The residue that most sets this site apart is a glutamate in a loop of the target, with an aspartate two positions before it and a lysine two positions after. The target is elongation factor 1-beta from Candidatus Woesearchaeota archaeon, and the binder is a nanobody, a single antibody domain that makes contact mainly through three loops, CDR1 to CDR3. No laboratory measurements were used here: the structures and the effects on binding are all computational predictions.

Target: MGFAVVTLKVMPSSPDTNLEELEIKVKEEITKFAGDGETKTEIKPVAFGLNSLNIIFVMDETKGSPDPVAEIVDKFEEVNSAEISDVRRALG

Starting nanobody: QVQLVESGGGLVQPGRSLRLSCAASGYTLSLSFVAWYRQAPGKQRELVASIDTHRPPEYADSVKGRFTISRDNGKNTVYLQMNSLKPEDTAVYYCNVILEDYWGQGTQVTVSS

Both chains are numbered sequentially from their first residue, not by an antibody scheme. The glutamate is Glu38 of the target, flanked by Asp36 and Lys40. In the starting model, the nanobody's Tyr27 hydrogen-bonded to Glu38, and its Glu100 formed a salt bridge with Lys40. Beside this charged loop lay a greasy patch, including the target's Phe3, Ile56 and Val58, covered by the nanobody's Phe33, Ile98 and Leu99. The starting design was the first baseline, and each round was judged against the best design so far.

Round 1 tested p.Asp52His/p.Leu99Tyr. Following these mutations, the target was predicted to be bound much worse than by the baseline, which stayed in place. Asp52, in CDR2, had rested on the target's Gly37 and hydrogen-bonded to the backbone of Glu38. Leu99, in CDR3, had covered Ile56 and Val58 and reached Glu38, Thr39 and Lys40, while its backbone bonded to Arg88. The variant could not be placed reliably, so its new contacts are unknown. Tyrosine may have been too bulky and polar for leucine's place, but the two mutations were not separated.

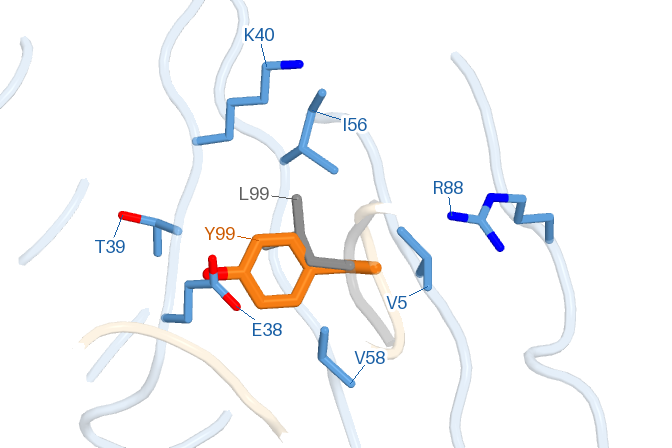
Close-up of p.Leu99Tyr laid onto the earlier design's pose, with the old side chain in gray, the new one in orange and target residues, including Ile56, Val58 and Arg88, in blue. The close-ups each come from a single predicted structure, whose polar contacts are dashed; the text goes by what most predictions agree on, which may be fewer bonds.

Round 2 tested p.Phe33Leu alone. Versus the baseline, this variant was predicted to bind much better, and it became the new baseline. Residue 33, in CDR1, lay against the target's Phe3 and Val58 both before and after, though its backbone bond to Glu38 disappeared. Nearby, Ser32 gained a hydrogen bond to Glu38 and Ile98 reached Ala90, while Asp52 lost its contacts with Gly37 and Glu38. A smaller, aliphatic side chain probably suited this greasy spot better than an aromatic ring.

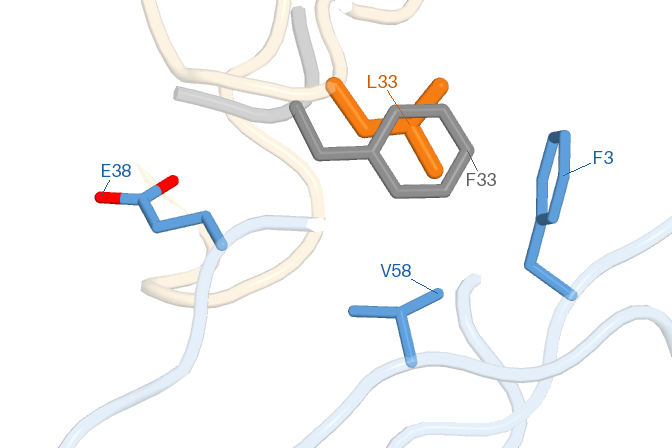
Close-up of p.Phe33Leu with the target's Phe3, Glu38 and Val58.

Round 3 tested p.Tyr27His/p.His54Arg. The predicted effect on binding was strongly negative, and the baseline stayed. Tyr27, in CDR1, had hydrogen-bonded to the target's Glu38; His27 made only slight contact with it. His54, in CDR2, had both bonded to and rested on Asp36; Arg54 kept the contact but not the side-chain bond. The likeliest reason is the loss of polar bonds to two acidic residues, though the share of each mutation is unknown.

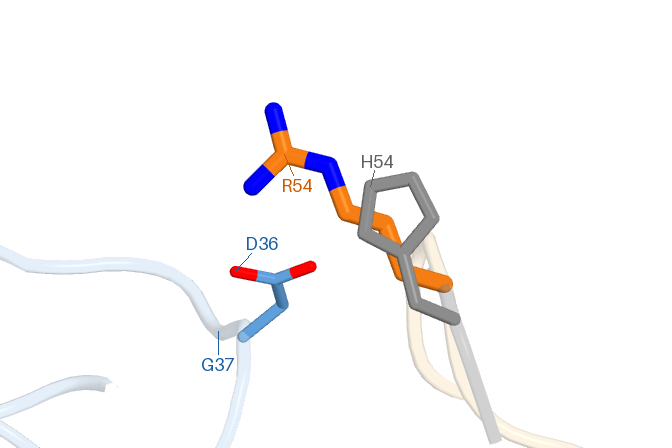
Close-up of p.His54Arg with the target's Asp36 and Gly37.

Round 4 tested p.Leu33Ser/p.Asp101Gly. As a result, affinity was predicted to fall sharply, and the baseline stayed. Leu33 had lain on the target's Phe3 and Val58, and Asp101, in CDR3, had rested on Arg88 and paired with its charge. The modelled position of the variant was too uncertain to show what replaced these contacts. Serine is small and polar, and glycine has no charge to offer arginine, so either mutation could have contributed.

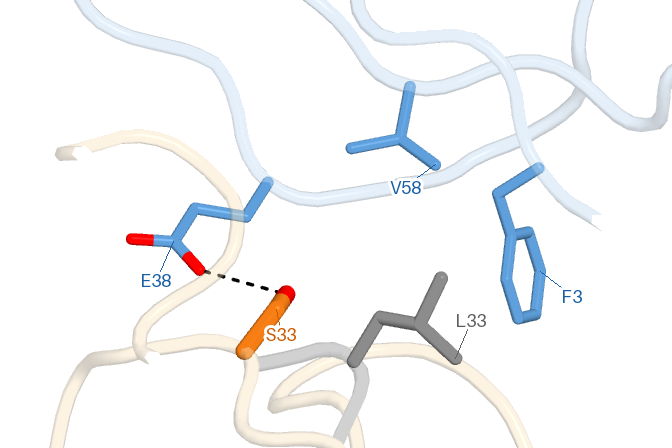
Close-up of p.Leu33Ser with the target's Phe3, Glu38 and Val58.

Round 5 tested p.Arg55Lys alone. Following this mutation, the target was predicted to be bound about as well as by the baseline, which was kept. In that baseline, Arg55, in CDR2, only brushed the target's Phe3 and Asp60, and Lys55 held no lasting contact. With so little contact at stake, and the positive charge conserved, a small effect is unsurprising.

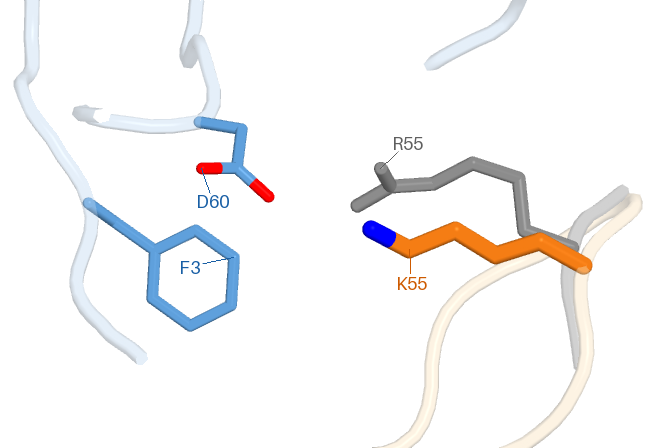
Close-up of p.Arg55Lys with the target's Phe3 and Asp60.

Round 6 tested p.Tyr27Phe/p.Tyr59Phe. Versus the baseline, the double mutant was predicted to bind much worse, so the baseline stayed. Phenylalanine lacks tyrosine's hydroxyl, and residue 27 lost its hydrogen bond to the target's Glu38. Residue 59, in CDR2, grazed Met1 before and after. The model also brought the nanobody's Glu100 close to Glu38, placing two negative charges together. The lost bond at position 27 is a plausible cause, but the pair was tested only together.

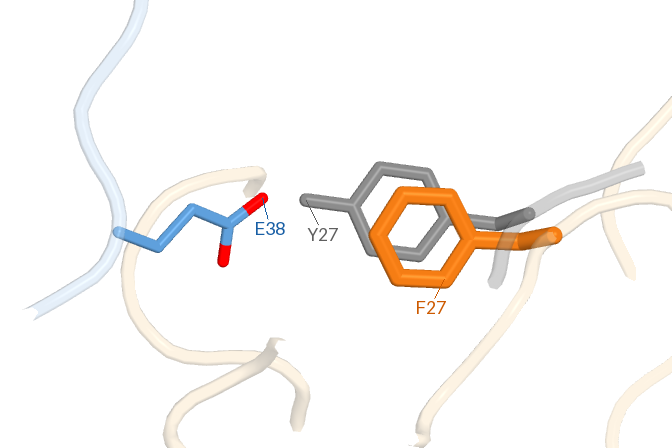
Close-up of p.Tyr27Phe with the target's Glu38.

Round 7 tested p.Tyr59Phe/p.Ile98Glu. The predicted effect on binding was strongly negative, and the baseline remained. Ile98, in CDR3, had sat against the target's Phe3, Val58 and Ala90, with a backbone bond to Arg88; Tyr59 had made only light contact with Met1. Neither replacement could be positioned with confidence. A charged glutamate probably fits poorly against such a greasy surface, although Tyr59 changed too.

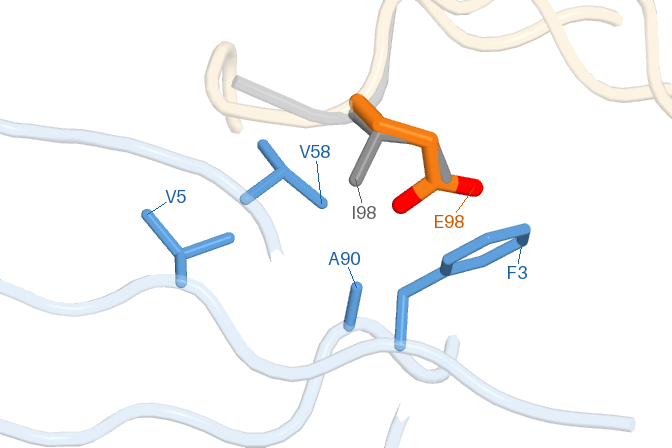
Close-up of p.Ile98Glu laid onto the earlier design's pose, with the target's Phe3, Val5, Val58 and Ala90.

Round 8 tested p.Leu33Met/p.Leu99Ile. As a result, affinity was predicted to hold roughly steady, and the baseline was kept. Met33 still covered the target's Phe3 and Val58 and added a backbone bond to Glu38. Ile99 kept most of leucine's contacts, exchanged Phe57 for Lys40, and gained a backbone bond to Arg88. Against that, Tyr27 and Ser32 lost their bonds to Glu38. All four side chains are greasy and of moderate size, which may be why the pair was tolerated.

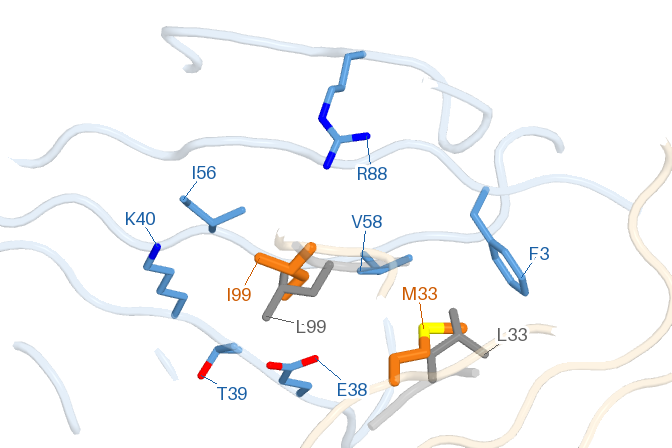
Close-up of p.Leu33Met/p.Leu99Ile with target residues including Phe3, Glu38, Lys40, Val58 and Arg88.

Round 9 tested p.Glu58Lys/p.Ile98Phe. Following these mutations, the target was predicted to be bound much worse than by the baseline, which stayed. Glu58, in CDR2, had sat near the target's Asp60, a pairing of like charges that lysine might have relieved. Ile98 had covered Phe3, Val58 and Ala90. The model gave no dependable placement for either new side chain. Phenylalanine's larger ring may not have fitted where isoleucine sat, but the contacts cannot confirm it.

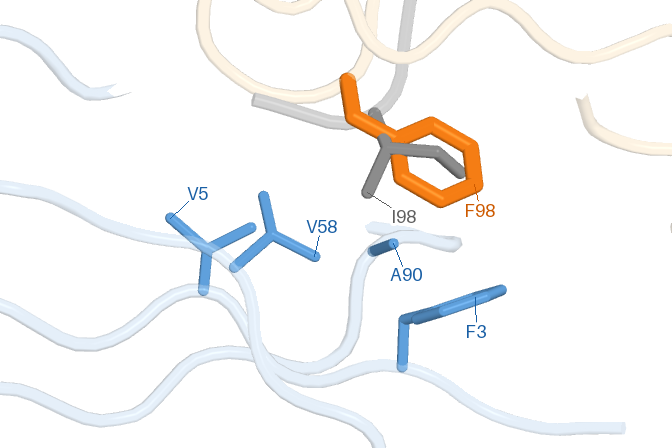
Close-up of p.Ile98Phe with the target's Phe3, Val5, Val58 and Ala90.

Round 10 tested p.Ile98Thr alone. Versus the baseline, it was predicted to bind much worse, and the baseline stayed. Thr98 still touched the target's Phe3 and Val58 and kept the backbone bond to Arg88, but lost Ala90. Tyr37, a framework residue outside the CDRs, also lost its bond to the backbone of Ala90. Threonine is more polar than isoleucine, so it was probably a poorer partner for this greasy patch. Here the loss belongs to one mutation.

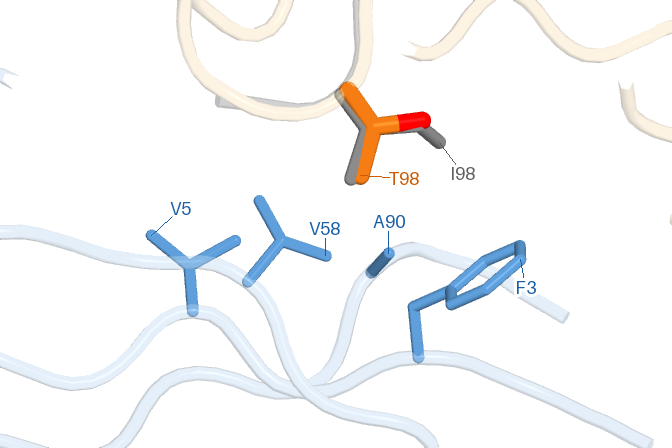
Close-up of p.Ile98Thr with the target's Phe3, Val5, Val58 and Ala90.

Round 11 tested p.Asp101Asn alone. The predicted effect on binding was negative, though not drastic, and the baseline stayed. Asp101 had rested on the target's Arg88 and formed a salt bridge with it; Asn101 kept the contact but, being uncharged, lost the salt bridge. Elsewhere, Asp52 regained its bond to the backbone of Glu38, while His54 lost its bond to Asp36. The missing charge pair is the simplest explanation.

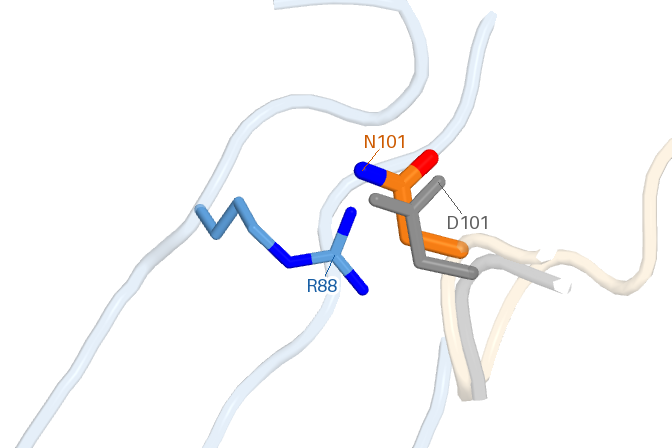
Close-up of p.Asp101Asn with the target's Arg88.

Round 12 tested p.Tyr27Trp/p.Leu99Trp. As a result, affinity was predicted to drop sharply, and the baseline stayed. Tyr27 had bonded to the target's Glu38, and Leu99 had lain against Glu38, Thr39, Ile56, Phe57 and Val58. No trustworthy arrangement emerged for the two tryptophans. Their bulk may have been hard to accommodate, but which one mattered more is unresolved.

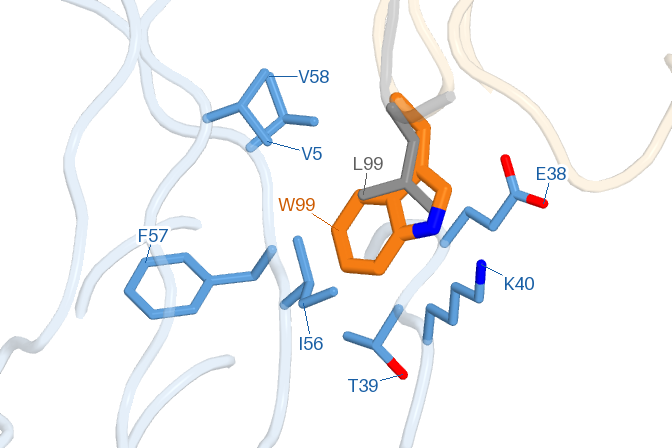
Close-up of p.Leu99Trp laid onto the earlier design's pose, with target residues including Glu38, Ile56, Phe57 and Val58.

Round 13 tested p.Leu31Asp alone. Following this mutation, the target was predicted to be bound about as well as by the baseline, which was kept. Leu31, in CDR1, made only marginal contact with the target's Glu38, and so did Asp31. An acid near another acid might be expected to cost something, but the contact was probably too slight to matter.

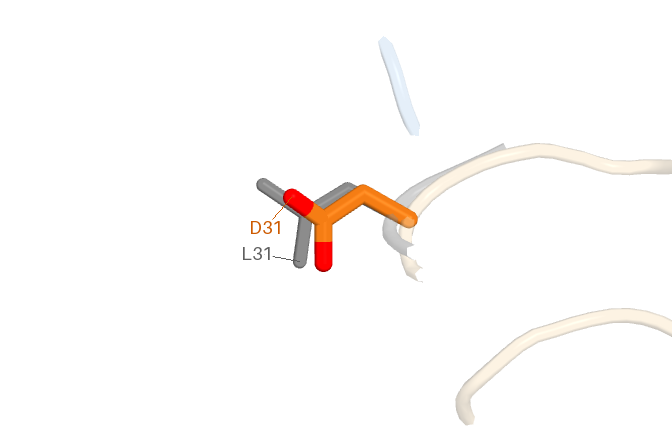
Close-up of p.Leu31Asp, where no target residue is near enough to be drawn.

Round 14 tested p.Leu99Trp/p.Glu100Tyr. Versus the baseline, the pair was predicted to bind much worse, and the baseline stayed. Leu99 had covered the target's Ile56, Phe57 and Val58, while Glu100, its CDR3 neighbour, had formed a salt bridge with Lys40. The variant's pose was again unclear. Tyrosine cannot supply glutamate's negative charge, which may have contributed alongside the bulky tryptophan.

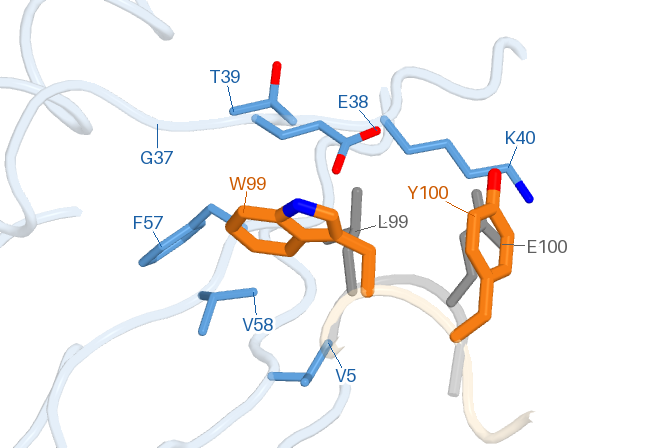
Close-up of p.Leu99Trp/p.Glu100Tyr laid onto the earlier design's pose, with target residues including Glu38, Lys40, Phe57 and Val58.

Round 15 tested p.Arg55Lys/p.Leu99Ile. The predicted effect on binding was positive, and the double mutant became the new baseline. Lys55 now hydrogen-bonded to the backbone of the target's Ala34 and rested on Gly35 and Asp36. Ile99 gave up Phe57 but reached Lys40 and gained a backbone bond to Arg88. Asp52 also recovered its contacts with Gly37 and the Glu38 backbone, though Ser32 lost its bond to Glu38. Lysine's positive charge near Asp36 may have helped, but p.Arg55Lys had been neutral alone, so the gain belongs to the pair.

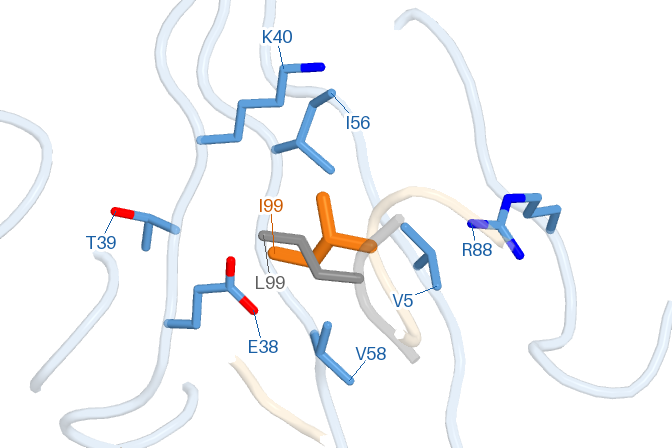
Close-up of p.Leu99Ile with target residues including Glu38, Lys40, Ile56, Val58 and Arg88.

Round 16 tested p.Glu100Asp/p.Asp101Asn. As a result, affinity was predicted to increase, and this variant became the new baseline. Asp100 kept the salt bridge with the target's Lys40 using a shorter acidic side chain, and Asn101 still rested on Arg88. In round 11 the same asparagine had cost a salt bridge; in this later baseline Asp101 no longer formed one, so there was less to lose. The contacts do not explain where the improvement came from.

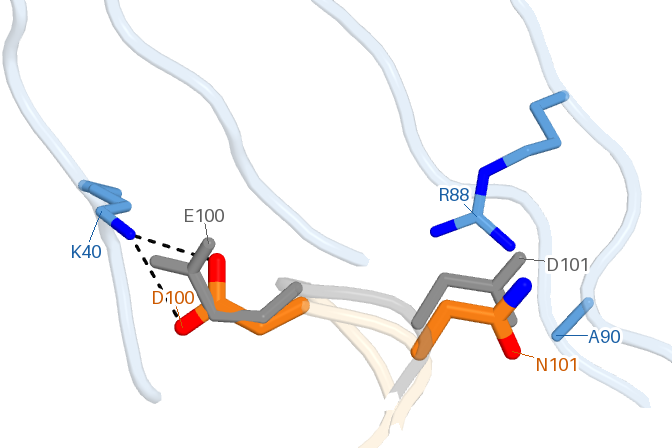
Close-up of p.Glu100Asp/p.Asp101Asn with the target's Lys40, Arg88 and Ala90.

Round 17 tested p.Tyr27Phe/p.Ser32Gly. Following these mutations, the target was predicted to be bound much worse than by the baseline, which stayed. Both original side chains had made only faint contact with the target's Glu38; Phe27 lost even that, while Gly32 kept it. Larger changes appeared nearby: Leu33 and His54 lost backbone bonds to Glu38 and Asp36, and Asp52 moved close to Glu38. That meeting of negative charges may have hurt, but the direct contacts alone do not account for so large a drop.

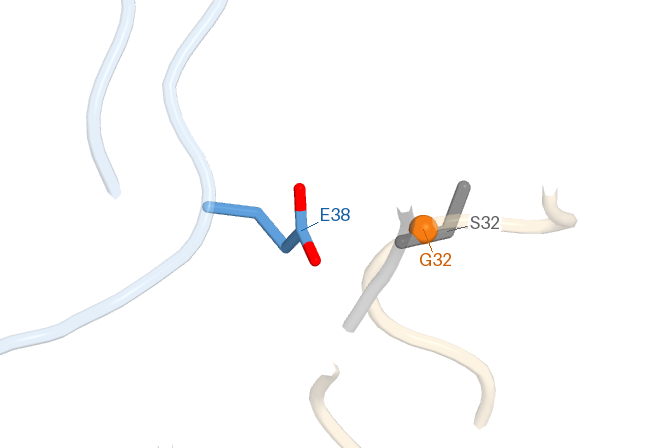
Close-up of p.Ser32Gly with the target's Glu38.

Round 18 tested p.Leu33Phe/p.Asp52Arg. Versus the baseline, the double mutant was predicted to bind much worse, and the baseline stayed. Phe33 kept the contacts with the target's Glu38 and Val58 and added Phe3. Arg52, however, only skimmed Phe3, where Asp52 had rested on Gly37 and bonded to the backbone of Glu38. Swapping a short acid for a long base probably removed that bond, though Phe33 may also have contributed.

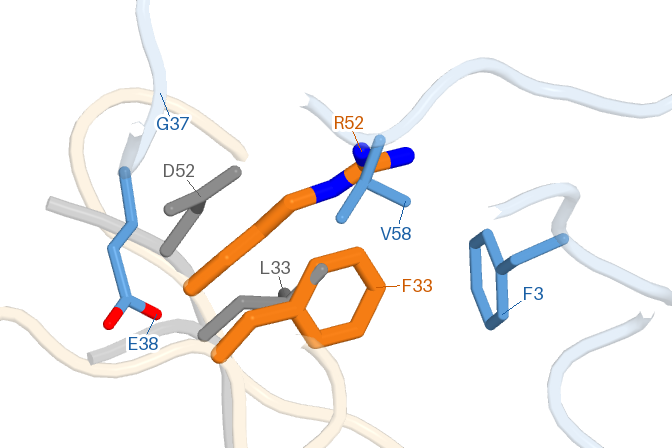
Close-up of p.Leu33Phe/p.Asp52Arg with the target's Phe3, Gly37, Glu38 and Val58.

The best design overall was the one from round 16, predicted to bind much better than the starting nanobody. It carries p.Phe33Leu, p.Arg55Lys, p.Leu99Ile, p.Glu100Asp and p.Asp101Asn.

Best design: QVQLVESGGGLVQPGRSLRLSCAASGYTLSLSLVAWYRQAPGKQRELVASIDTHKPPEYADSVKGRFTISRDNGKNTVYLQMNSLKPEDTAVYYCNVIIDNYWGQGTQVTVSS

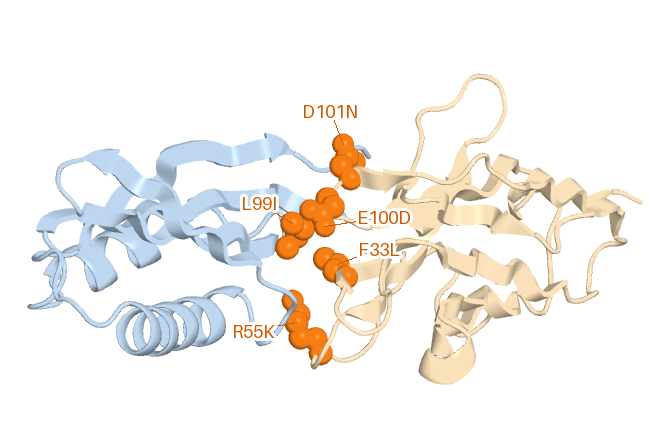
The whole final complex, with the target in pale blue, the nanobody in pale orange and the side chains that differ from the start as orange spheres.

The predictions favor a binder that meets this target with a greasy centre and a polar rim. At the centre, nanobody position 98 needs isoleucine against the target's Phe3, Val58 and Ala90: threonine alone was costly, and glutamate and phenylalanine did badly in pairs. Position 33 favors leucine over phenylalanine, and methionine was tolerated alongside Ile99. Position 99 suits leucine or isoleucine; tyrosine and tryptophan are best avoided there, although they were never tested alone.

At the rim, the predictions favor keeping Tyr27, Asp52 and His54 near the target's Asp36 to Glu38 loop. Every replacement there did much worse, but always with a second mutation. Lys55 adds contacts to this loop in the final model. An acid at position 100, glutamate or aspartate, can pair with Lys40. Position 101 depends on its surroundings: aspartate was better while it formed a salt bridge with Arg88, whereas asparagine worked beside Asp100 once that bridge was gone. Position 31 appears free to vary. The main things to avoid are charge or extra bulk in the greasy centre, and changes that strip polar contacts from the acidic loop.